# Fitting a nanobody to an LprI-like domain

How does a binder cover a surface that is oily in one place and charged right beside it? Burying nonpolar side chains is generally favourable, but taking water away from a charge is costly unless a partner replaces it. Our site poses this problem: its helices carry methionines, leucines and valines among acidic residues and arginines, with a largely polar loop alongside. The target is a lysozyme inhibitor LprI-like N-terminal domain-containing protein from Alphaproteobacteria, and the binder is a 114-residue nanobody.

Every structure and outcome here comes from a structural model, so treat them as plausible predictions that no measurement has verified.

Target sequence: MGRAMNWSVILMLCGCVLLQDAPASGEDVWDVDCNNAQTQADMNQCAAEDYRKADAAMNAQWAETRAAMLAWDKATPPSDGNGAAKRLLASQRAWLAYRDAACDVEGYSVEGGSMQPLVISSCLAELTRRRTEELKSLVGLF

Starting nanobody: QVQLVETGGGLVQPGGSLRLSCTASGFIGNIRVSTWYRQAPGKQRELVAVITYSGAIKNYTDSVRGRFTISRDNTKNMVYLQMNSLKPEDTAVYYCNVVGLKSWGQGTQVTVSS

Here is the predicted structure of the unmutated complex.
Amino acid sequence: MGRAMNWSVILMLCGCVLLQDAPASGEDVWDVDCNNAQTQADMNQCAAEDYRKADAAMNAQWAETRAAMLAWDKATPPSDGNGAAKRLLASQRAWLAYRDAACDVEGYSVEGGSMQPLVISSCLAELTRRRTEELKSLVGLF
Amino acid sequence: QVQLVETGGGLVQPGGSLRLSCTASGFIGNIRVSTWYRQAPGKQRELVAVITYSGAIKNYTDSVRGRFTISRDNTKNMVYLQMNSLKPEDTAVYYCNVVGLKSWGQGTQVTVSS
């Protein structure tokens, strides 16, 4: 409905109040200095972005680690088709479930507070960085 | 449990600088957001600065913005508050903490007087 709601003359100013105020989110480009954030919303956005960067780095490392394990399985074929790469995938799925649950616990300590998203996103970012190092270390074993 | 130790306070003239240090033991592998608070005589404790575990995300209360810098060294489990251009209204007991923790350390006294 947003675009169709481009102001029309009919924006009843009974409703004038309606459209004297700009919509809150989605209107502004948040150009935030994360080393000097101005609001809690800015901090939460910065933490979400930090998590997205950590997640992208993990996915890049995942591709490298998985490729190493696929090469191992090709060189040393498992007798039943269950080799290193399949075990790695199972470990990653279990770790993802752990990460999300653990960070939900961390956020629960401040449930309902404005810092809860900051705590959760900061937790997700750090656990994801630690997993990336674990995935990197596995390359050396295969 | 968690033990919080603040150091580095003292008496300083207006315009001077101090660096506060904080250790928070009992959270081995703690990845939580760290804070500095202060409490002036007769006032409630107020948030001064916030830093995430990675150190990439920081915020400050407006009265100290541009003068104070929060930082951390995770290899030493230390959090710092560099206070520059100190003013008499910065006089307070300063406390470090982590978000969500309900207990407090002894704090460190900062006194700015001419």
């Amino acid at each position: 409905m947003g675009r169709a709601m481009n102001w029309s003359v009919i924006l009843m100013l009974c409703g004038c109040v309606l459209l004297q105020d700009a919509p809150a989110s989605g209107e502004d480009v948040w150009d935030v200095d994360c080393n000097n954030a101005q609001t809690q919303a800015d901090m939460n956005q910065c933490a979400a972005e930090d998590y997205r960067k950590a997640d992208a780095a993990m996915n890049a490392q995942w591709a490298e680690t998985r490729a190493a394990m696929l090469a191992w399985d090709k060189a040393t074929p498992p007798s039943d088709g269950n080799g290193a790469a399949k075990r790695l995938l199972a470990s990653q799925r279990a770790w993802l479930a752990y990460r999300d649950a653990a960070c939900d616990v961390e956020g629960y300590s401040v449930e309902g507070g404005s810092m809860q998203p900051l705590v959760i996103s900061s937790c997700l970012a750090e656990l994801t960085r630690r997993r990336t190092e674990e995935l990197k270390s596995l390359v050396g074993l295969f | 449990q968690v033990q919080l130790v603040e150091t580095g306070g003292g008496l300083v003239q207006p315009g001077g600088s101090l660096r506060l240090s904080c250790t928070a033991s009992g959270f081995i592998g703690n990845i939580r957001v760290s804070t500095w608070y202060r409490q002036a005589p007769g006032k409630q404790r107020e948030l001064v600065a916030v830093i995430t575990y990675s150190g990439a995300i920081k915020n400050y209360t407006d009265s100290v913005r541009g003068r104070f810098t929060i930082s951390r060294d995770n290899t030493k489990n230390m959090v710092y508050l560099q206070m520059n251009s100190l003013k008499p209204e910065d006089t307070a007991v300063y406390y470090c903490n982590v978000v969500g923790l309900k207990s407090w350390g002894q704090g460190t006294q900062v006194t700015v007087s001419s």

Numbering runs sequentially along each chain, with no antibody scheme. Every swap is in the nanobody, and each candidate is built on and compared with the baseline, the best design so far.

## T52I

Q: T52, in CDR2, only grazes the target's L118 and S122. How does T52I stack up against the baseline on predicted binding?

A: Ahead of it, so T52I enters the baseline. I52 packs against the target's L118, probably because trading a hydroxyl for hydrocarbon suits a leucine neighbour. The binder's R32 also settles against the target's E106, S122 and C123, while its I31 leaves C123.

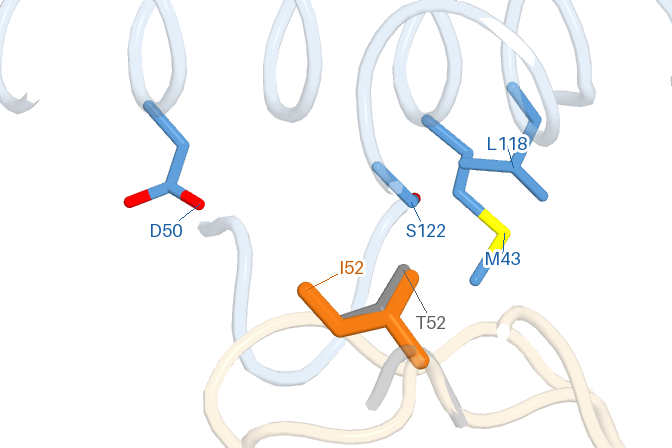
T52I beside the target's M43, D50, L118 and S122; close-ups show the old side chain in gray, the new in orange and target residues in blue. Only one of the repeated predictions is pictured each time, with dashes for its possible hydrogen bonds; the text follows the consensus of the predictions, so the two can differ.

## I51M

Q: I51, in CDR2, brushes the target's M43. Is I51M predicted to be a help, a hindrance, or neither?

A: A hindrance, and the baseline stays. Methionine makes no more of M43 than isoleucine does, and the binder's R32 gains a backbone hydrogen bond to the target's S122. These contacts do not explain the decline.

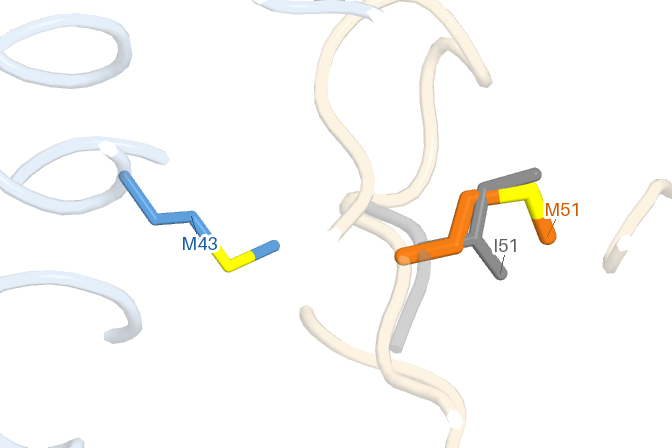
I51M beside the target's M43.

## S54D and L101G

Q: S54, in CDR2, lightly touches the target's E126, while L101, in CDR3, has no lasting contact. Is the S54D/L101G candidate predicted to bind worse than the baseline?

A: Yes, far worse, and both swaps are dropped. The model finds no reliable way to dock it. Aspartate might repel the target's E126, and glycine might loosen CDR3, but we cannot separate the two.

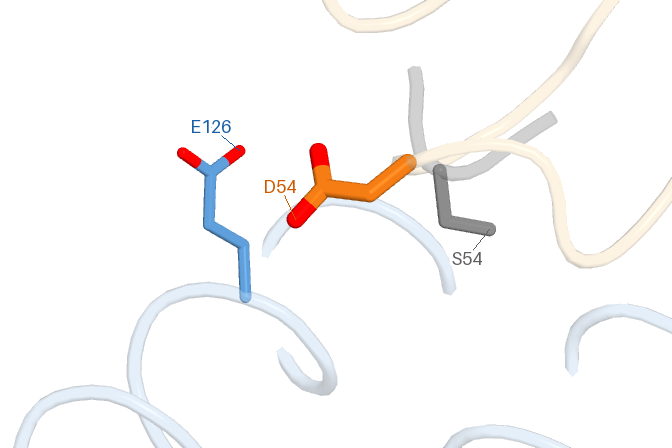
S54D with the target's E126.

## N30T and N59E

Q: N30, in CDR1, grazes the target's E106, and N59, in CDR2, rests on its A37 and M43. Do N30T and N59E together favour or disfavour predicted binding?

A: They disfavour it, so neither is kept. T30 makes no steady contact. E59 keeps the old partners, adds the target's T39 and hydrogen-bonds to the backbone of its Q40, and the binder's R32 gains a backbone bond to the target's S122. Partly burying a new charge may cost more than these contacts return, though either swap could be responsible.

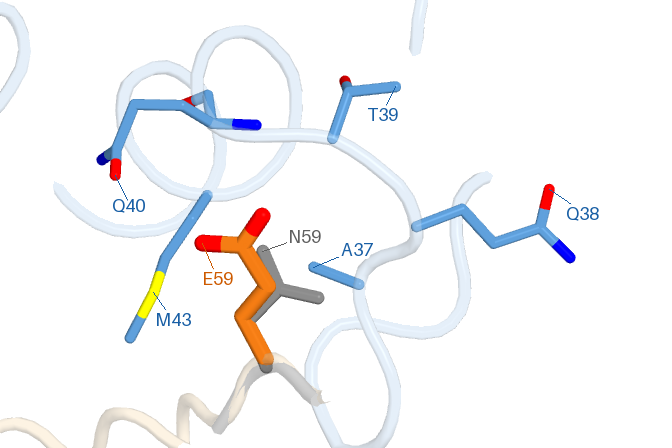
N59E among the target's A37, Q38, T39, Q40 and M43.

## V50Y and V99L

Q: V50, in CDR2, packs against the target's M43 and M115, and V99, in CDR3, against its V110, M115 and V119. Is the V50Y/V99L candidate a stronger predicted binder than the baseline?

A: No, much weaker, with no trustworthy pose, and we discard it. Both swaps add bulk where valines already meet the target's nonpolar patch, so crowding is a reasonable guess.

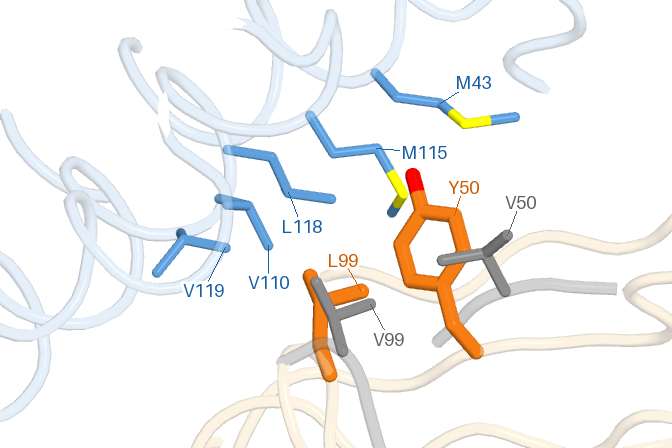
V99L and V50Y with the target's M43, V110, M115, L118 and V119.

## R32K

Q: R32, in CDR1, lies against the target's E106, S122 and C123, forming a salt bridge with E106 while sitting near the like-charged R130. Is R32K predicted to gain affinity?

A: No, it reduces predicted affinity, and arginine stays. K32 holds no steady contact, and the binder's L47 loses the target's M115. Charge alone is evidently not enough; arginine's broad, flat end probably provides packing that lysine cannot.

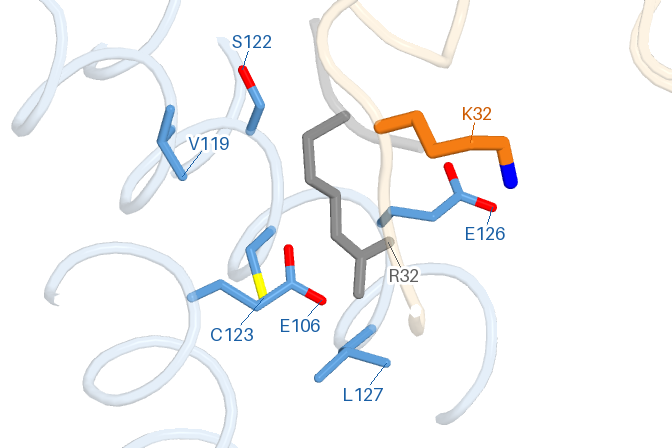
R32K with the target's E106, V119, S122, C123, E126 and L127.

## G100S

Q: G100, in CDR3, skims the target's S109 and V110. Where does G100S stand against the baseline on predicted binding?

A: Behind it, so glycine remains. Serine skims the same residues, leaving the result unexplained by contacts. The loop may need a backbone shape that glycine adopts more easily.

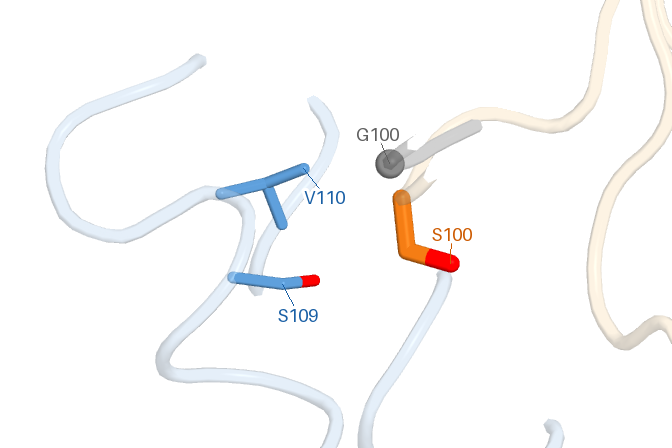
G100S beside the target's S109 and V110.

## V50L and V99L

Q: Again V50 meets the target's M43 and M115, and V99 its V110, M115 and V119. What is your verdict on V50L with V99L: a predicted help, a hindrance, or neither?

A: A large hindrance, and both valines stay. L50 keeps its partners, but L99 loses the target's V119. The binder's L47 leaves the target's M115, and its N59 trades packing on the target's A37 for a hydrogen bond to that backbone. Longer side chains may prop the surfaces apart. V99L is common to both candidates that enlarge this pair, but it is never tested alone.

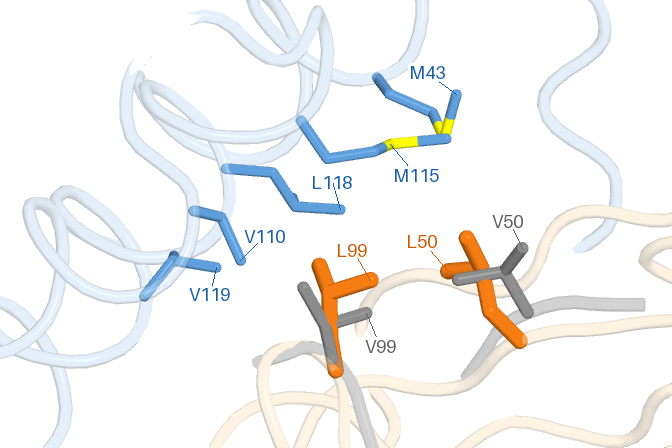
V99L and V50L with the target's M43, V110, M115, L118 and V119.

## R32I and V50P

Q: R32 has its salt bridge and packing around the target's E106, and V50 lies on the target's M43 and M115. Does the model expect R32I with V50P to bind worse than the baseline?

A: Yes, far worse; no dependable pose emerges, and the baseline holds. Isoleucine has neither arginine's reach nor its charge, and proline may distort the strand leading into CDR2. Either could be enough.

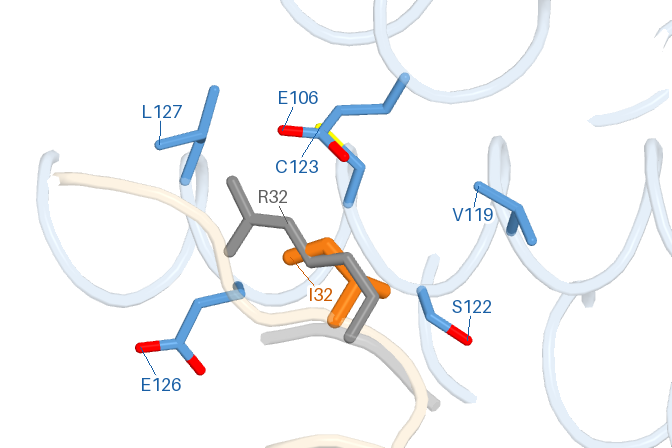
R32I with the target's E106, V119, S122, C123, E126 and L127.

## N30I and R32Y

Q: In CDR1, N30 hardly touches the target's E106, while R32 pairs with that glutamate and packs against the target's S122 and C123. Is predicted binding favoured or disfavoured by N30I with R32Y?

A: It is favoured, and both swaps join the baseline. I30 packs on the target's R130. Y32 gives up the salt bridge but keeps the packing, extends it to the target's E126 and makes a backbone hydrogen bond to its S122. The binder's A56 gains a backbone bond to the target's N35. A flat, neutral ring plausibly covers this surface without repelling R130, although this candidate alone cannot divide the credit.

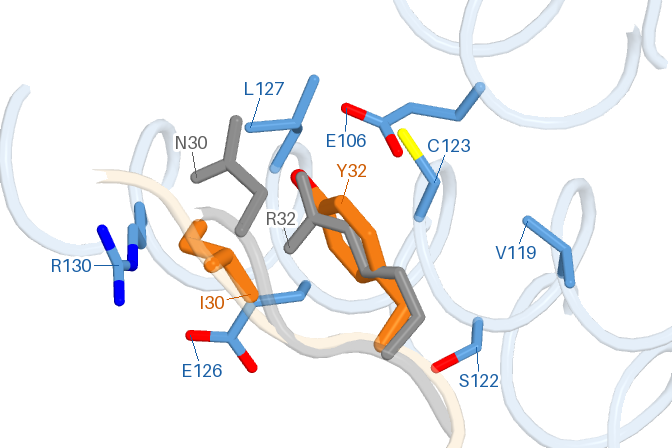
R32Y and N30I with the target's E106, V119, S122, C123, E126, L127 and R130.

## I57V

Q: I57, in CDR2, sits against the target's M43, C46, A47 and D50. Is the I57V candidate expected to bind more strongly than the baseline?

A: Yes, more strongly, and I57V is carried forward. Valine releases the target's D50 and keeps the other partners. The binder's S54 now hydrogen-bonds to that aspartate, and A56 packs against it. A56 loses its bond to the target's N35, but the binder's K58 gains a backbone-to-backbone bond with the target's N36. Removing one carbon seems to let CDR2 settle and give the acid a polar partner.

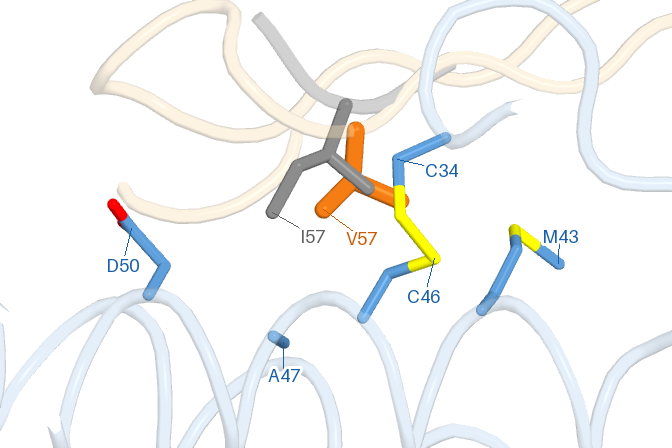
I57V with the target's C34, M43, C46, A47 and D50.

## Y32R and V57I

Q: Y32 covers the target's E106, S122, C123 and E126, and V57 its M43, C46 and A47. Do Y32R and V57I together raise predicted affinity?

A: No, they reduce it sharply, and neither is kept. The salt bridge returns, but position 32 loses the target's E126 and the backbone bond to S122. The binder's I30 moves from the target's R130 to E106, I52 loses the target's S122, and S54 loses its bond to the target's D50. The drop is larger than undoing I57V alone would suggest, which points to tyrosine suiting position 32 better than arginine.

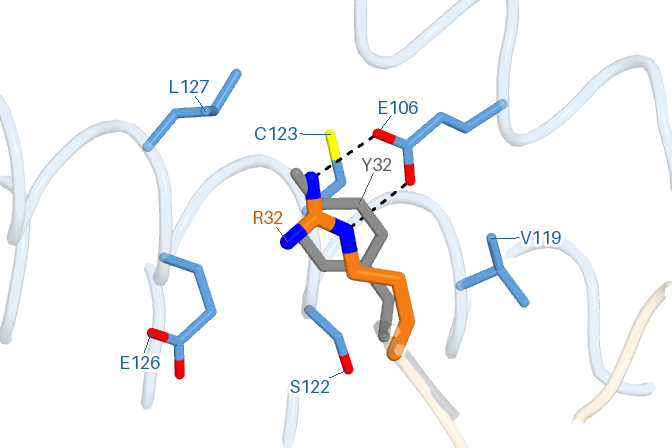
Y32R with the target's E106, V119, S122, C123, E126 and L127.

## S54E and K58Y

Q: In CDR2, S54 hydrogen-bonds to the target's D50, while K58 packs on the target's N35 and bonds backbone to backbone with its C34, N36 and A37. How does S54E with K58Y compare with the baseline on predicted binding?

A: Far behind it, so the baseline is unchanged. E54 gives up D50 and packs on the target's R129, close to the like-charged E126. Y58 keeps N35, but its backbone bonds only to A37. The binder's A56, V57 and N59 also shed contacts, suggesting that CDR2 is unseated. Both acids tried at position 54 come in poor candidates, consistent with repulsion, though each has a companion swap.

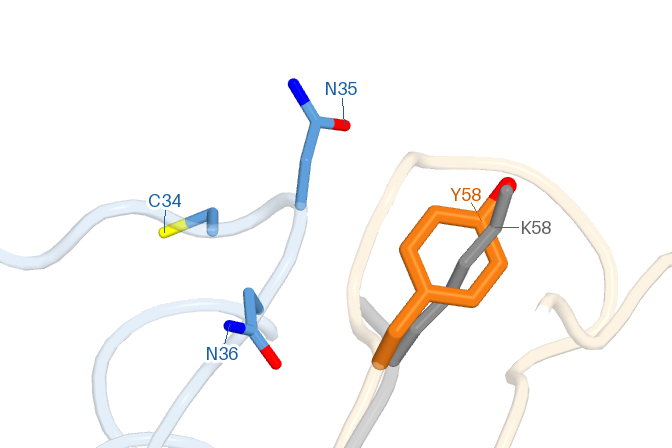
K58Y with the target's C34, N35 and N36.

## Y32P and I52T

Q: Y32 spans the target's E106, S122, C123 and E126, and I52 packs on its L118 and S122. Are Y32P and I52T together a predicted help, a hindrance, or neither?

A: A large hindrance, and we keep neither. P32 merely brushes E106, and the backbone bond to S122 is gone, whereas T52 retains both partners. Losing the aromatic ring is the likelier cause, but threonine has already proved the poorer choice at position 52 and may contribute.

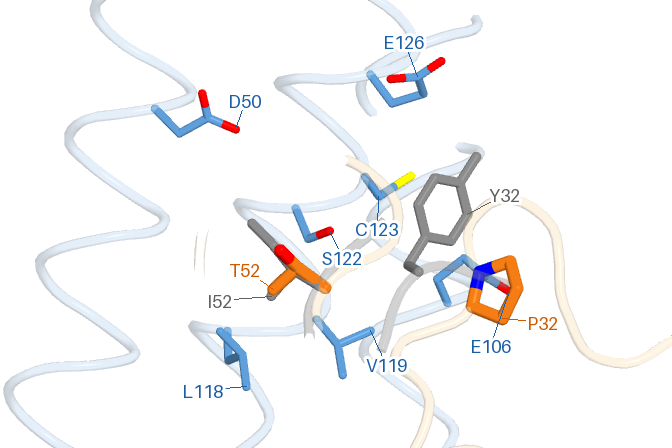
Y32P and I52T with the target's D50, E106, L118, V119, S122, C123 and E126.

## V33I

Q: V33, in CDR1, packs against the target's L118 and V119. Is V33I predicted to leave binding worse than the baseline's?

A: Yes, worse, and valine stays. I33 keeps both partners, but the binder's I52 loses the target's S122 and its V99 loses the target's V119. The extra carbon probably holds these neighbours away from the helix.

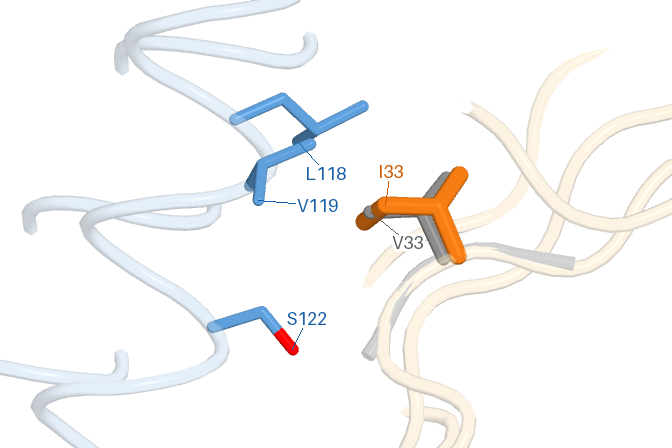
V33I with the target's L118, V119 and S122.

## I52M

Q: I52 rests on the target's L118 and S122. Would you expect the model to favour or disfavour I52M for binding?

A: It disfavours it, so isoleucine remains, even though M52 keeps both partners and reaches the target's A47 and D50. A flexible methionine may be costly to fix in place, or may crowd the aspartate. Alongside threonine's result, this suggests a need for a compact, nonpolar side chain.

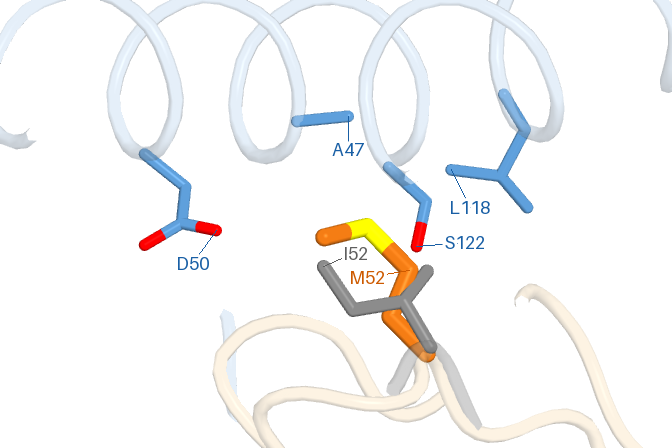
I52M with the target's A47, D50, L118 and S122.

## V33Y

Q: V33 sits on the target's L118 and V119. Is the V33Y candidate a stronger predicted binder than the baseline?

A: No, far weaker, and it is set aside. The model cannot place it with confidence. If isoleucine already crowds this spot, a tyrosine ring presumably cannot fit at all.

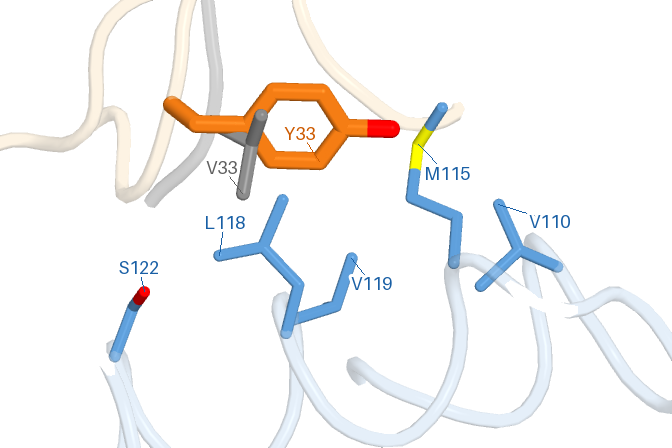
V33Y with the target's V110, M115, L118, V119 and S122.

## I30D

Q: I30, in CDR1, leans on the target's R130. Does I30D bring a gain in predicted affinity?

A: No, predicted affinity is about the same, and the baseline stands. D30 finds no steady partner, and the binder's R65 loses a hydrogen bond to the target's Q38. The packing on R130 therefore seems dispensable, further suggesting that R32Y drives the earlier joint gain.

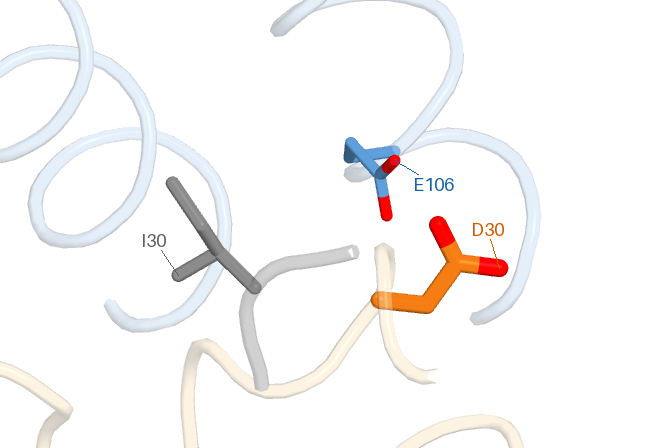
I30D with the target's E106, with the old binder laid onto the new pose.

## The resulting design

The best design carries N30I, R32Y, T52I and I57V. It is predicted to bind far better than the starting nanobody, and the model is confident of its interface.

Final nanobody: QVQLVETGGGLVQPGGSLRLSCTASGFIGIIYVSTWYRQAPGKQRELVAVIIYSGAVKNYTDSVRGRFTISRDNTKNMVYLQMNSLKPEDTAVYYCNVVGLKSWGQGTQVTVSS

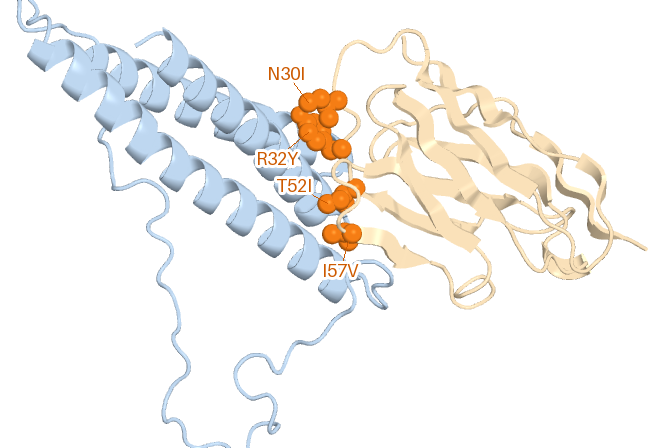
The final complex, with the target in pale blue, the binder in pale orange and side chains that differ from the start as orange spheres.

## What this target wants

On the target's nonpolar patch of M43, V110, M115, L118 and V119, the predictions favour compact, branched side chains: valine at binder positions 33, 50, 57 and 99, and isoleucine at 52. The evidence is direct for 33, 52 and 57, while 50 and 99 change only alongside other swaps.

Along the target's E106, S122, C123 and E126, they favour a broad tyrosine at binder position 32, even at the price of a salt bridge. The binder's Y53, never varied, packs on E126 and hydrogen-bonds to the target's R130. Position 30 appears tolerant.

At the polar edge, the favoured design has a small hydrogen-bonding serine at 54 facing the target's D50. The backbone of the binder's K58 pairs with the target's loop from C34 to A37, supported by the binder's N59 and framework R65.

The predictions argue against extra bulk on the nonpolar patch and against replacing the binder's I51 with methionine or G100 with serine. Less directly, they discourage acids at 54 or 59 and proline at 32 or 50. Throughout, they favour side chains that let their neighbours sit well over those that merely touch more of the target.